Side-chain edits in a nanobody designed against a ribonuclease 3 domain

The target was the double-stranded RNA-binding (DRBM) domain of ribonuclease 3 from Bartonella bacilliformis: DAKTELQEWAHTQNGVQPQYRVIKRCGLDHDPVFVVEVSVPGFVSEVGEGGSKRHAERAAAEKILRREGM

The starting binder was a nanobody (VHH): AVQLQASGGGFVQPGGSLRLSCAASGFTFSSFSMGWFRQAPGKEREFVSYISAGGDTTYYEDSVKGRFTISRDNSKNTVYLQMNSLRAEDTATYYCAAMGLVRVGGSFELTDYWGQGTQVTVSS

Computed backbone of the complex, before any changes:
Amino acid sequence: DAKTELQEWAHTQNGVQPQYRVIKRCGLDHDPVFVVEVSVPGFVSEVGEGGSKRHAERAAAEKILRREGM
Amino acid sequence: AVQLQASGGGFVQPGGSLRLSCAASGFTFSSFSMGWFRQAPGKEREFVSYISAGGDTTYYEDSVKGRFTISRDNSKNTVYLQMNSLRAEDTATYYCAAMGLVRVGGSFELTDYWGQGTQVTVSS
């Protein structure tokens, strides 16, 4: 799970934890789109999208991991 | 003290353009993502645009996509909103916001800072 992997990675960097924020929710009630920002202290944030908050959080986490060579 | 000073608003005819600026001080600007929000009288504040701390990721509310462009200059601690093809429904007070992490004791916490806003009025 990318969220779990990111949490472990962030801990190894400086004992920090990722934090997630919903930037935007749009779409219809039965077809929503969530845009979520993930922030890790000391690193540039990333943004992910998904049809649920959880999916968007995973997408954001995957982007940081991929950027950082994980 | 944290300050976000938005400027560049004014009166403009439909189809016109304005450029908003938001100058920041009192925090590490380059580590915060920035956003523009707007609020018309009697309505809830709504999202307009977002730019990541590094400047490489942007998002726009659907009704402004293609007409508005967000940018930032970290050397000047300033975020911009270029507004083209303005419409009457764009009339609102526009606020800039900084979103990031601030150390509170032994941990980091999500923090939002907000400016006072600048008025944009689009009328024939």

All structures here were computed, and every verdict on binding came from a calculated interface score, not from experiment. Residues are numbered sequentially along each chain, not by an antibody scheme.

The site covered the target's strands and their adjoining loops. The binder's S33 in CDR1 and Y50 in CDR2 hydrogen-bonded to target E37, while CDR2 lay over a nonpolar patch formed by target I23, V35 and V47. Framework residues F47 and Y60 met target K24, and CDR3 reached target Q19, R21, S39 and P41. Each mutant was compared with the parent sequence, meaning the best design at that point.

The first mutant, S52L in CDR2, was predicted to improve binding. The serine had made no lasting contact, whereas leucine rested against target E37 and V47. Binder Y50 and T57 lost touch with V47, and binder L110 with target R21, but the longer nonpolar side chain probably covered the strand surface well enough to compensate. S52L was carried forward.

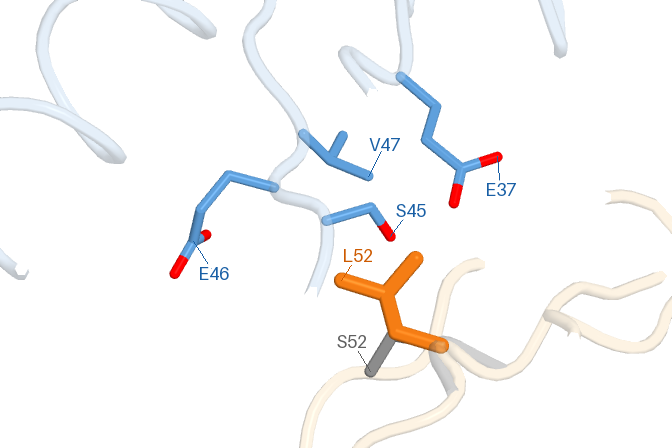
S52L beside target E37, S45, E46 and V47, with the old side chain in gray, the new one in orange and target residues in blue. In every panel, a dashed line is a polar contact in that particular model; a bond that most other predictions lack is treated as absent in the text.

The mutant S33T/L110K/D112T, spanning CDR1 and CDR3, was far inferior by the score. In the parent sequence, S33 hydrogen-bonded to target E37, L110 held target Q19 through packing and a backbone hydrogen bond, and D112 only grazed target R21. The mutant could not be placed reliably on the target, so its contacts were unknown. Adding a lysine and removing an acid near the positive R21 may have been unfavorable.

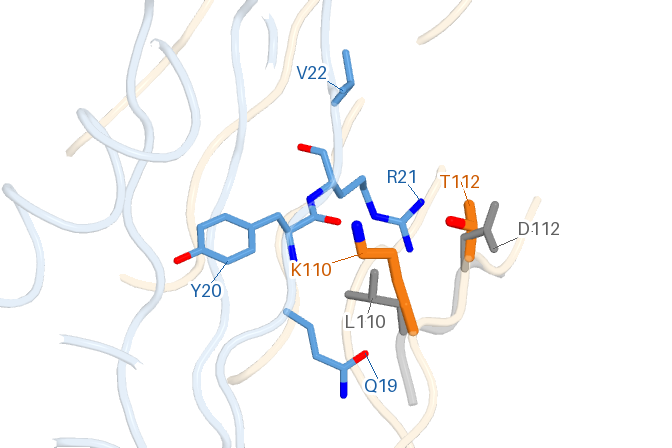
L110K and D112T laid onto the parent's pose, with target Q19, Y20, R21 and V22.

With M99P/E109K/D112R, all in CDR3, predicted affinity fell steeply. Binder M99 had lain against target R21, while E109 and D112 had brushed target Q19 and R21, respectively. Again no dependable complex emerged. Two charge reversals near an arginine could have caused repulsion, and proline could have distorted the loop.

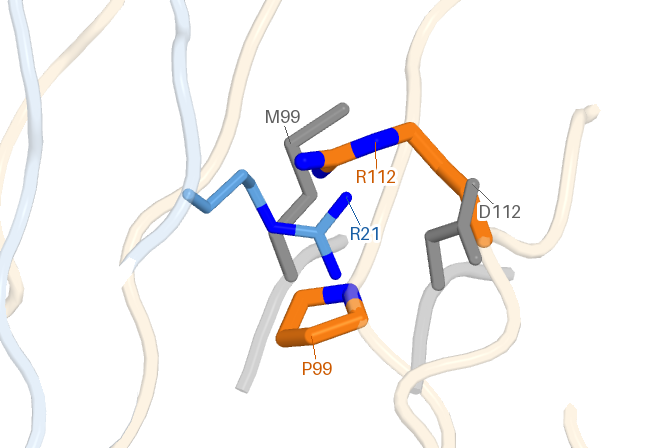
D112R and M99P superimposed on the parent's pose near target R21.

The mutant A53N/L101V/F108Y was expected to be a stronger binder. In CDR2, A53 had lacked a steady partner, but the asparagine amide hydrogen-bonded to the backbone of target S45. In CDR3, the shorter V101 kept target Q19 and P41 while giving up S39 and V40. Y108 behaved as phenylalanine had, lying against target V16 and P41 with a backbone hydrogen bond to Q19. The new bond at position 53 was a plausible source of the gain, though this mutant did not isolate it. All three edits entered the parent sequence.

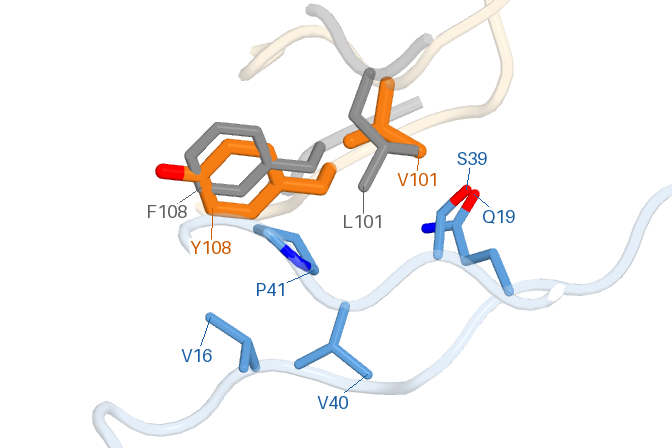
L101V and F108Y with target V16, Q19, S39, V40 and P41.

S33M/L52Y/Y59W, in CDR1 and CDR2, was predicted to impair binding severely. Binder S33 had bonded to target E37, L52 had fitted against E37, S45, E46 and V47, and Y59 had covered I23, V35 and V47. The mutant's placement was too uncertain to interpret. Methionine lacks the serine hydroxyl, and three larger side chains may have overcrowded this part of the interface.

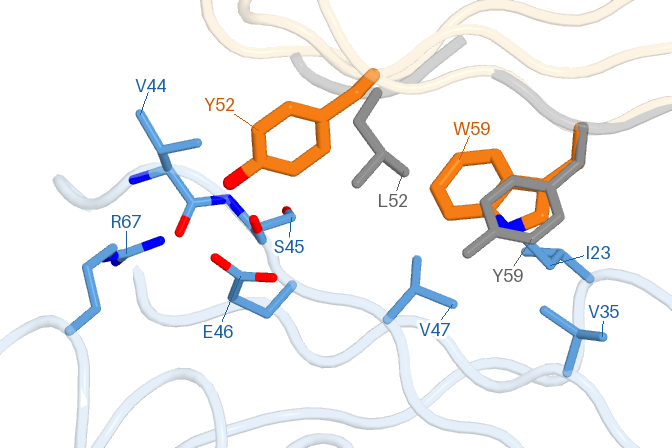
L52Y and Y59W laid onto the parent's pose, among target residues including I23, V35, S45, E46 and V47.

The mutant G54V/T111E/D112W was expected to be a much weaker binder. G54 in CDR2 had only skimmed target V44. In CDR3, T111 had made a backbone hydrogen bond to target R21, and in this parent D112 formed a salt bridge with the same arginine. Tryptophan could not preserve that charge pair, but without a trustworthy model of the complex, no single edit could be blamed.

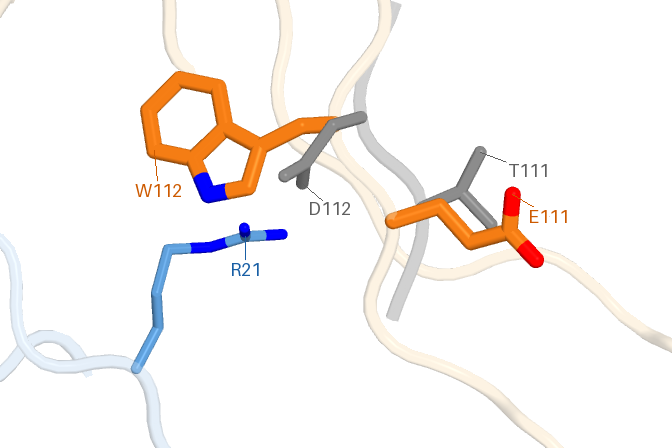
D112W and T111E overlaid on the parent's pose beside target R21.

Predicted affinity rose sharply with Y59L/V101L. In CDR2, leucine at 59 retained target I23 and V47 but let go of V35. In CDR3, the return to leucine at 101 recovered target S39 and V40 alongside Q19 and P41, suggesting that its extra carbon gave useful reach toward the target loop. The gain came despite the loss of the salt bridge between binder D112 and target R21. The share of each edit was unresolved, and both were carried forward.

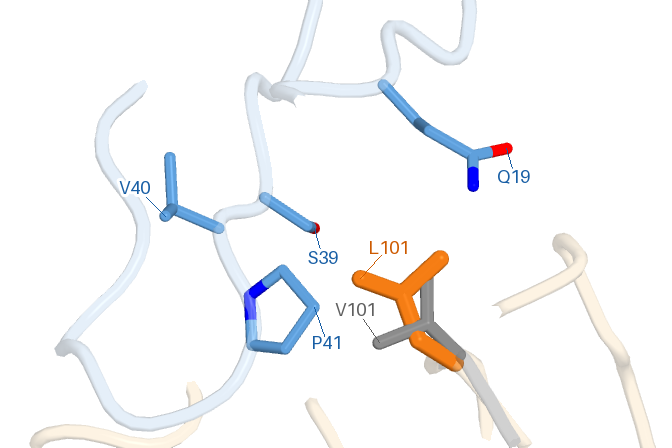
V101L with target Q19, S39, V40 and P41.

G54L/M99Y/E109Q was much inferior to the new parent sequence by the score. L54 in CDR2 now leaned on target V44, which glycine had hardly reached. In CDR3, Y99 lay against target R21 as methionine had, and Q109 stayed at the fringe of target Q19. Meanwhile binder N53 lost its contact with V44, and L59 its contact with target V47. The added bulk may have displaced neighbors that already fitted well.

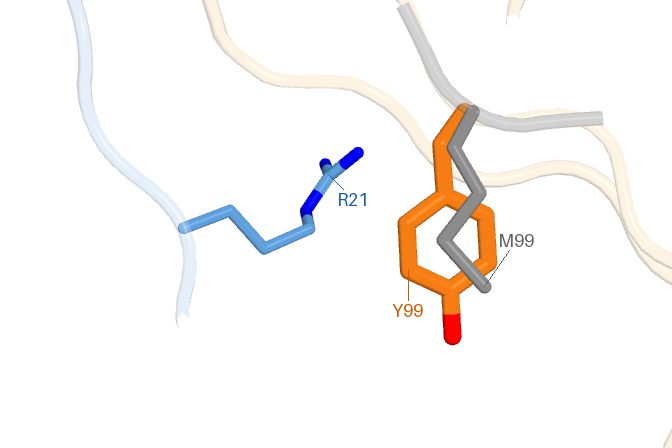
M99Y next to target R21.

The single CDR2 edit N53W caused a large fall in predicted affinity. In the parent sequence, asparagine hydrogen-bonded to the backbone of target F43 and S45 and touched V44. Tryptophan lay against F43 and V44 but made neither bond, and binder L52 lost target S45. This target loop therefore appeared to favor a compact polar partner for its backbone over a broad aromatic surface.

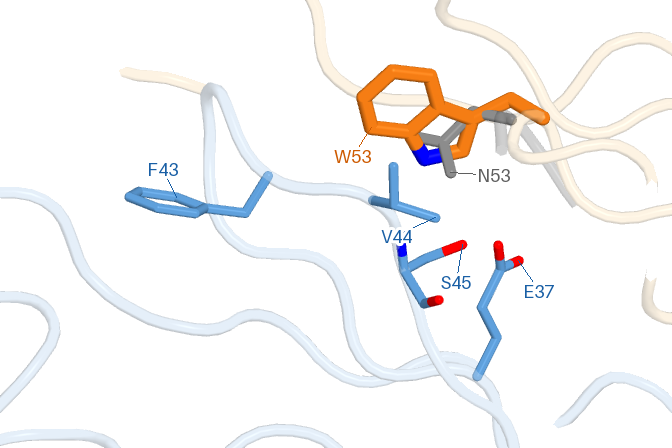
N53W with target E37, F43, V44 and S45.

G100Y, in CDR3, was predicted to impair binding greatly. Glycine had been just within reach of target R21, and tyrosine found no consistent partner. Around it, binder L101 lost target V40 and T111 lost its backbone hydrogen bond to R21, although L110 gained packing and D112 a salt bridge with that arginine. Glycine probably allowed a loop shape that a large side chain could not.

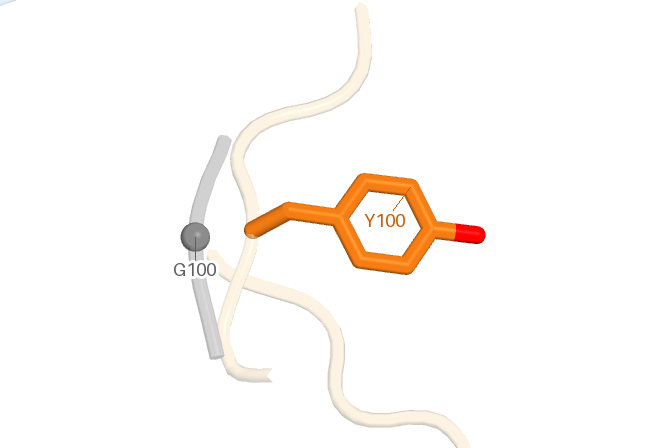
G100Y, with no target residue near enough to be drawn.

The mutant Y50R/D112Y was far inferior by the score. Y50 in CDR2 had rested on target I23 and E37 while hydrogen-bonding to the latter, and D112 in CDR3 had made only glancing contact with target R21. Arginine might seem a natural partner for E37, yet no reliable binding arrangement was found. It may have been a poor substitute for a ring serving both nonpolar and polar neighbors, though D112Y could also have contributed.

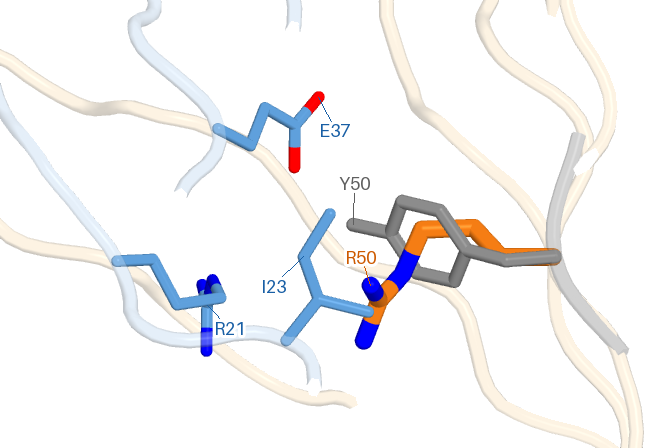
Y50R laid onto the parent's pose, with target R21, I23 and E37.

S31R/N53P was expected to be a weaker binder. Position 31 in CDR1 had no stable contact before or after the edit. Proline at 53, which cannot donate a hydrogen bond, lost the links to the backbone of target F43 and S45 and merely grazed E37 and S45. Binder L52 also slipped off S45. These losses resembled those of N53W and pointed to position 53 as the likelier cause.

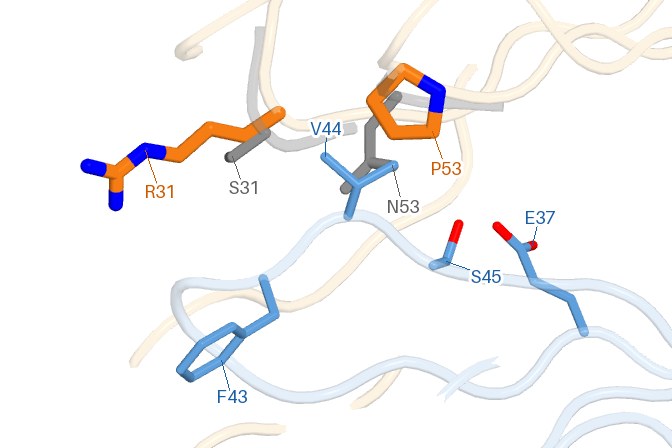
N53P and S31R with target E37, F43, V44 and S45.

With N53P/M99R/T111V, predicted affinity fell a long way. P53 again gave up the bonds to the target loop. In CDR3, R99 still lay against target R21 but brought a like charge close to it, and V111 lacked the backbone hydrogen bond that T111 had made there. Binder K65 also approached the similarly charged target K24, and binder L52, L59 and L110 lost target S45, V47 and Q19, respectively. New contacts with R21 from L110 and D112 evidently did not make up the difference.

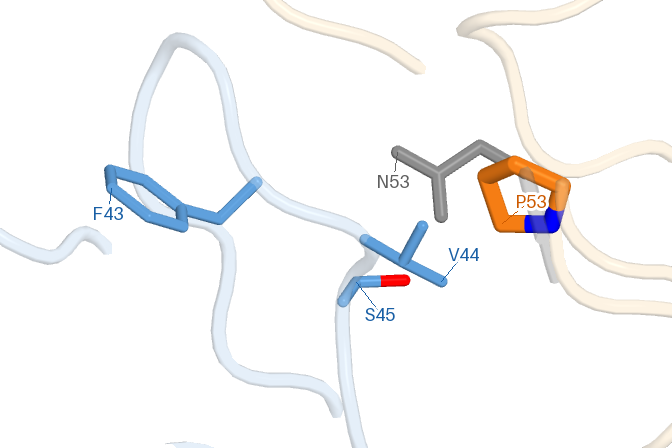
N53P beside target F43, V44 and S45.

The mutant Y50M/Y108T was predicted to impair binding substantially. In CDR2, methionine kept target I23 but lost both the packing and the hydrogen bond with E37. In CDR3, threonine kept target P41 and the backbone bond to Q19 but no longer reached V16. Binder D112 regained its salt bridge to target R21. Removing either tyrosine, or both, could have accounted for the decline.

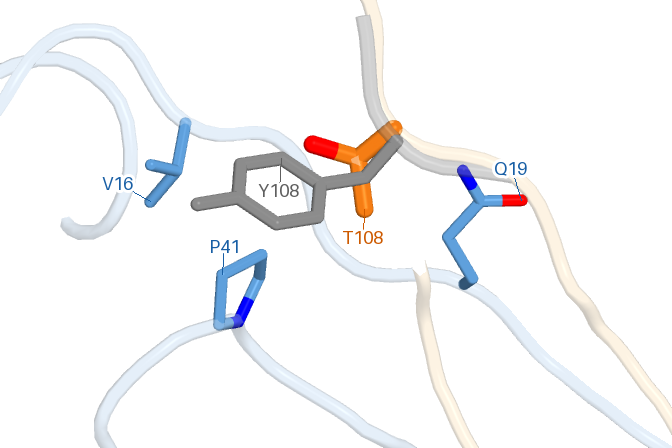
Y108T with target V16, Q19 and P41.

Y50H/L59Y/Y108N, in the same two loops, was expected to be a far weaker binder. H50 retained target I23 and the hydrogen bond to E37, but no longer packed against E37. Y59 exchanged target I23 for V35, and binder N53 lost target V44. N108 gave up target V16 while adding a hydrogen bond to the backbone of Q17, and the D112 salt bridge reappeared. The extra polar contacts seemed not to repay the lost packing.

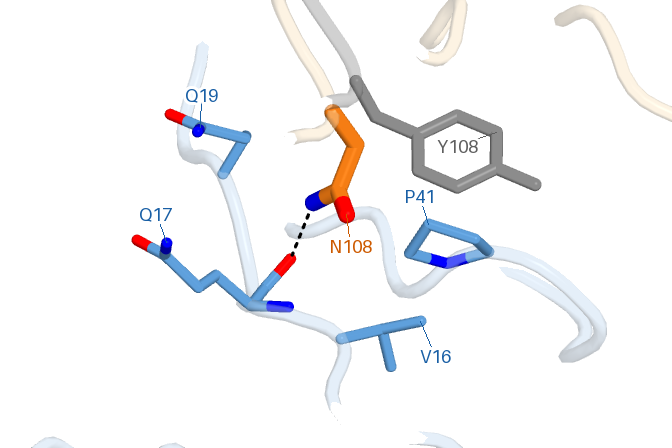
Y108N with target V16, Q17, Q19 and P41.

The CDR2 edit L59V left predicted affinity essentially unchanged. Valine touched target I23 and V35, where leucine had touched I23 and V47. At target R21, the salt bridge from binder D112 returned and the backbone bond from T111 disappeared. The nonpolar patch apparently accepted either aliphatic side chain, and the parent sequence was retained.

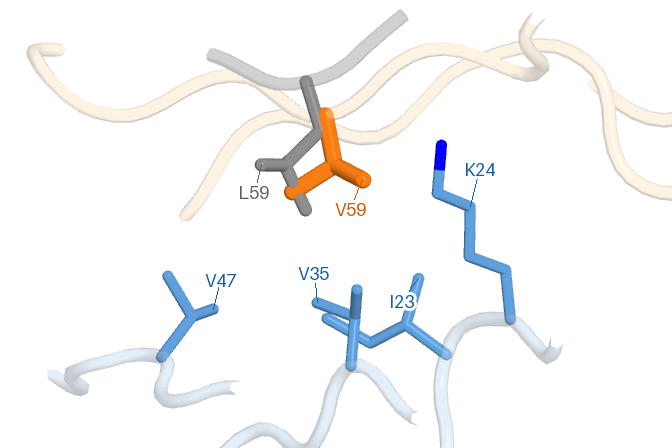
L59V with target I23, K24, V35 and V47.

The best design overall was the one produced by Y59L/V101L: AVQLQASGGGFVQPGGSLRLSCAASGFTFSSFSMGWFRQAPGKEREFVSYILNGGDTTLYEDSVKGRFTISRDNSKNTVYLQMNSLRAEDTATYYCAAMGLVRVGGSYELTDYWGQGTQVTVSS

It differed from the start by S52L/A53N/Y59L/F108Y, since position 101 had returned to leucine. It was far superior to the start by the score, and its interface was modelled with confidence.

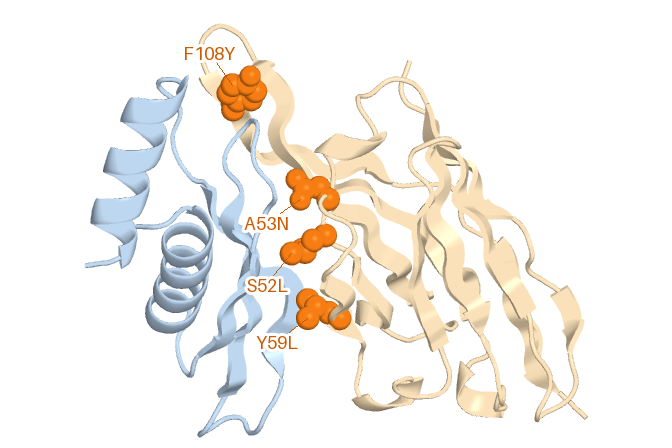
The final complex, with the target in pale blue, the binder in pale orange and the side chains that differ from the start as orange spheres.

Taken together, the predictions favored a binder that combined fitted nonpolar packing with well-placed hydrogen bonds. Single edits gave the clearest support for leucine at 52 against target E37 and V47, asparagine at 53 bonding to the backbone of target F43 and S45, and glycine at 100 within CDR3. Position 59 accepted leucine or valine over target I23. Evidence from combined edits was less direct, but favored hydroxyl-bearing S33 and Y50 at target E37, uncharged M99 against target R21, leucine at 101 reaching target S39 to P41, and an aromatic ring at 108 spanning target V16 and P41. Binder F47 and Y60 at target K24, L110 at target Q19 and T111 at target R21 completed the interface.

The predictions disfavored tryptophan at 53 and tyrosine at 100, along with combinations that introduced proline at 53 or 99, enlarged G54, crowded positions 33, 52 and 59, replaced Y50, removed the ring at 108 or added positive charge near target R21. A salt bridge to R21 was a poor guide by itself, since it appeared in several much inferior mutants and was absent from the best design.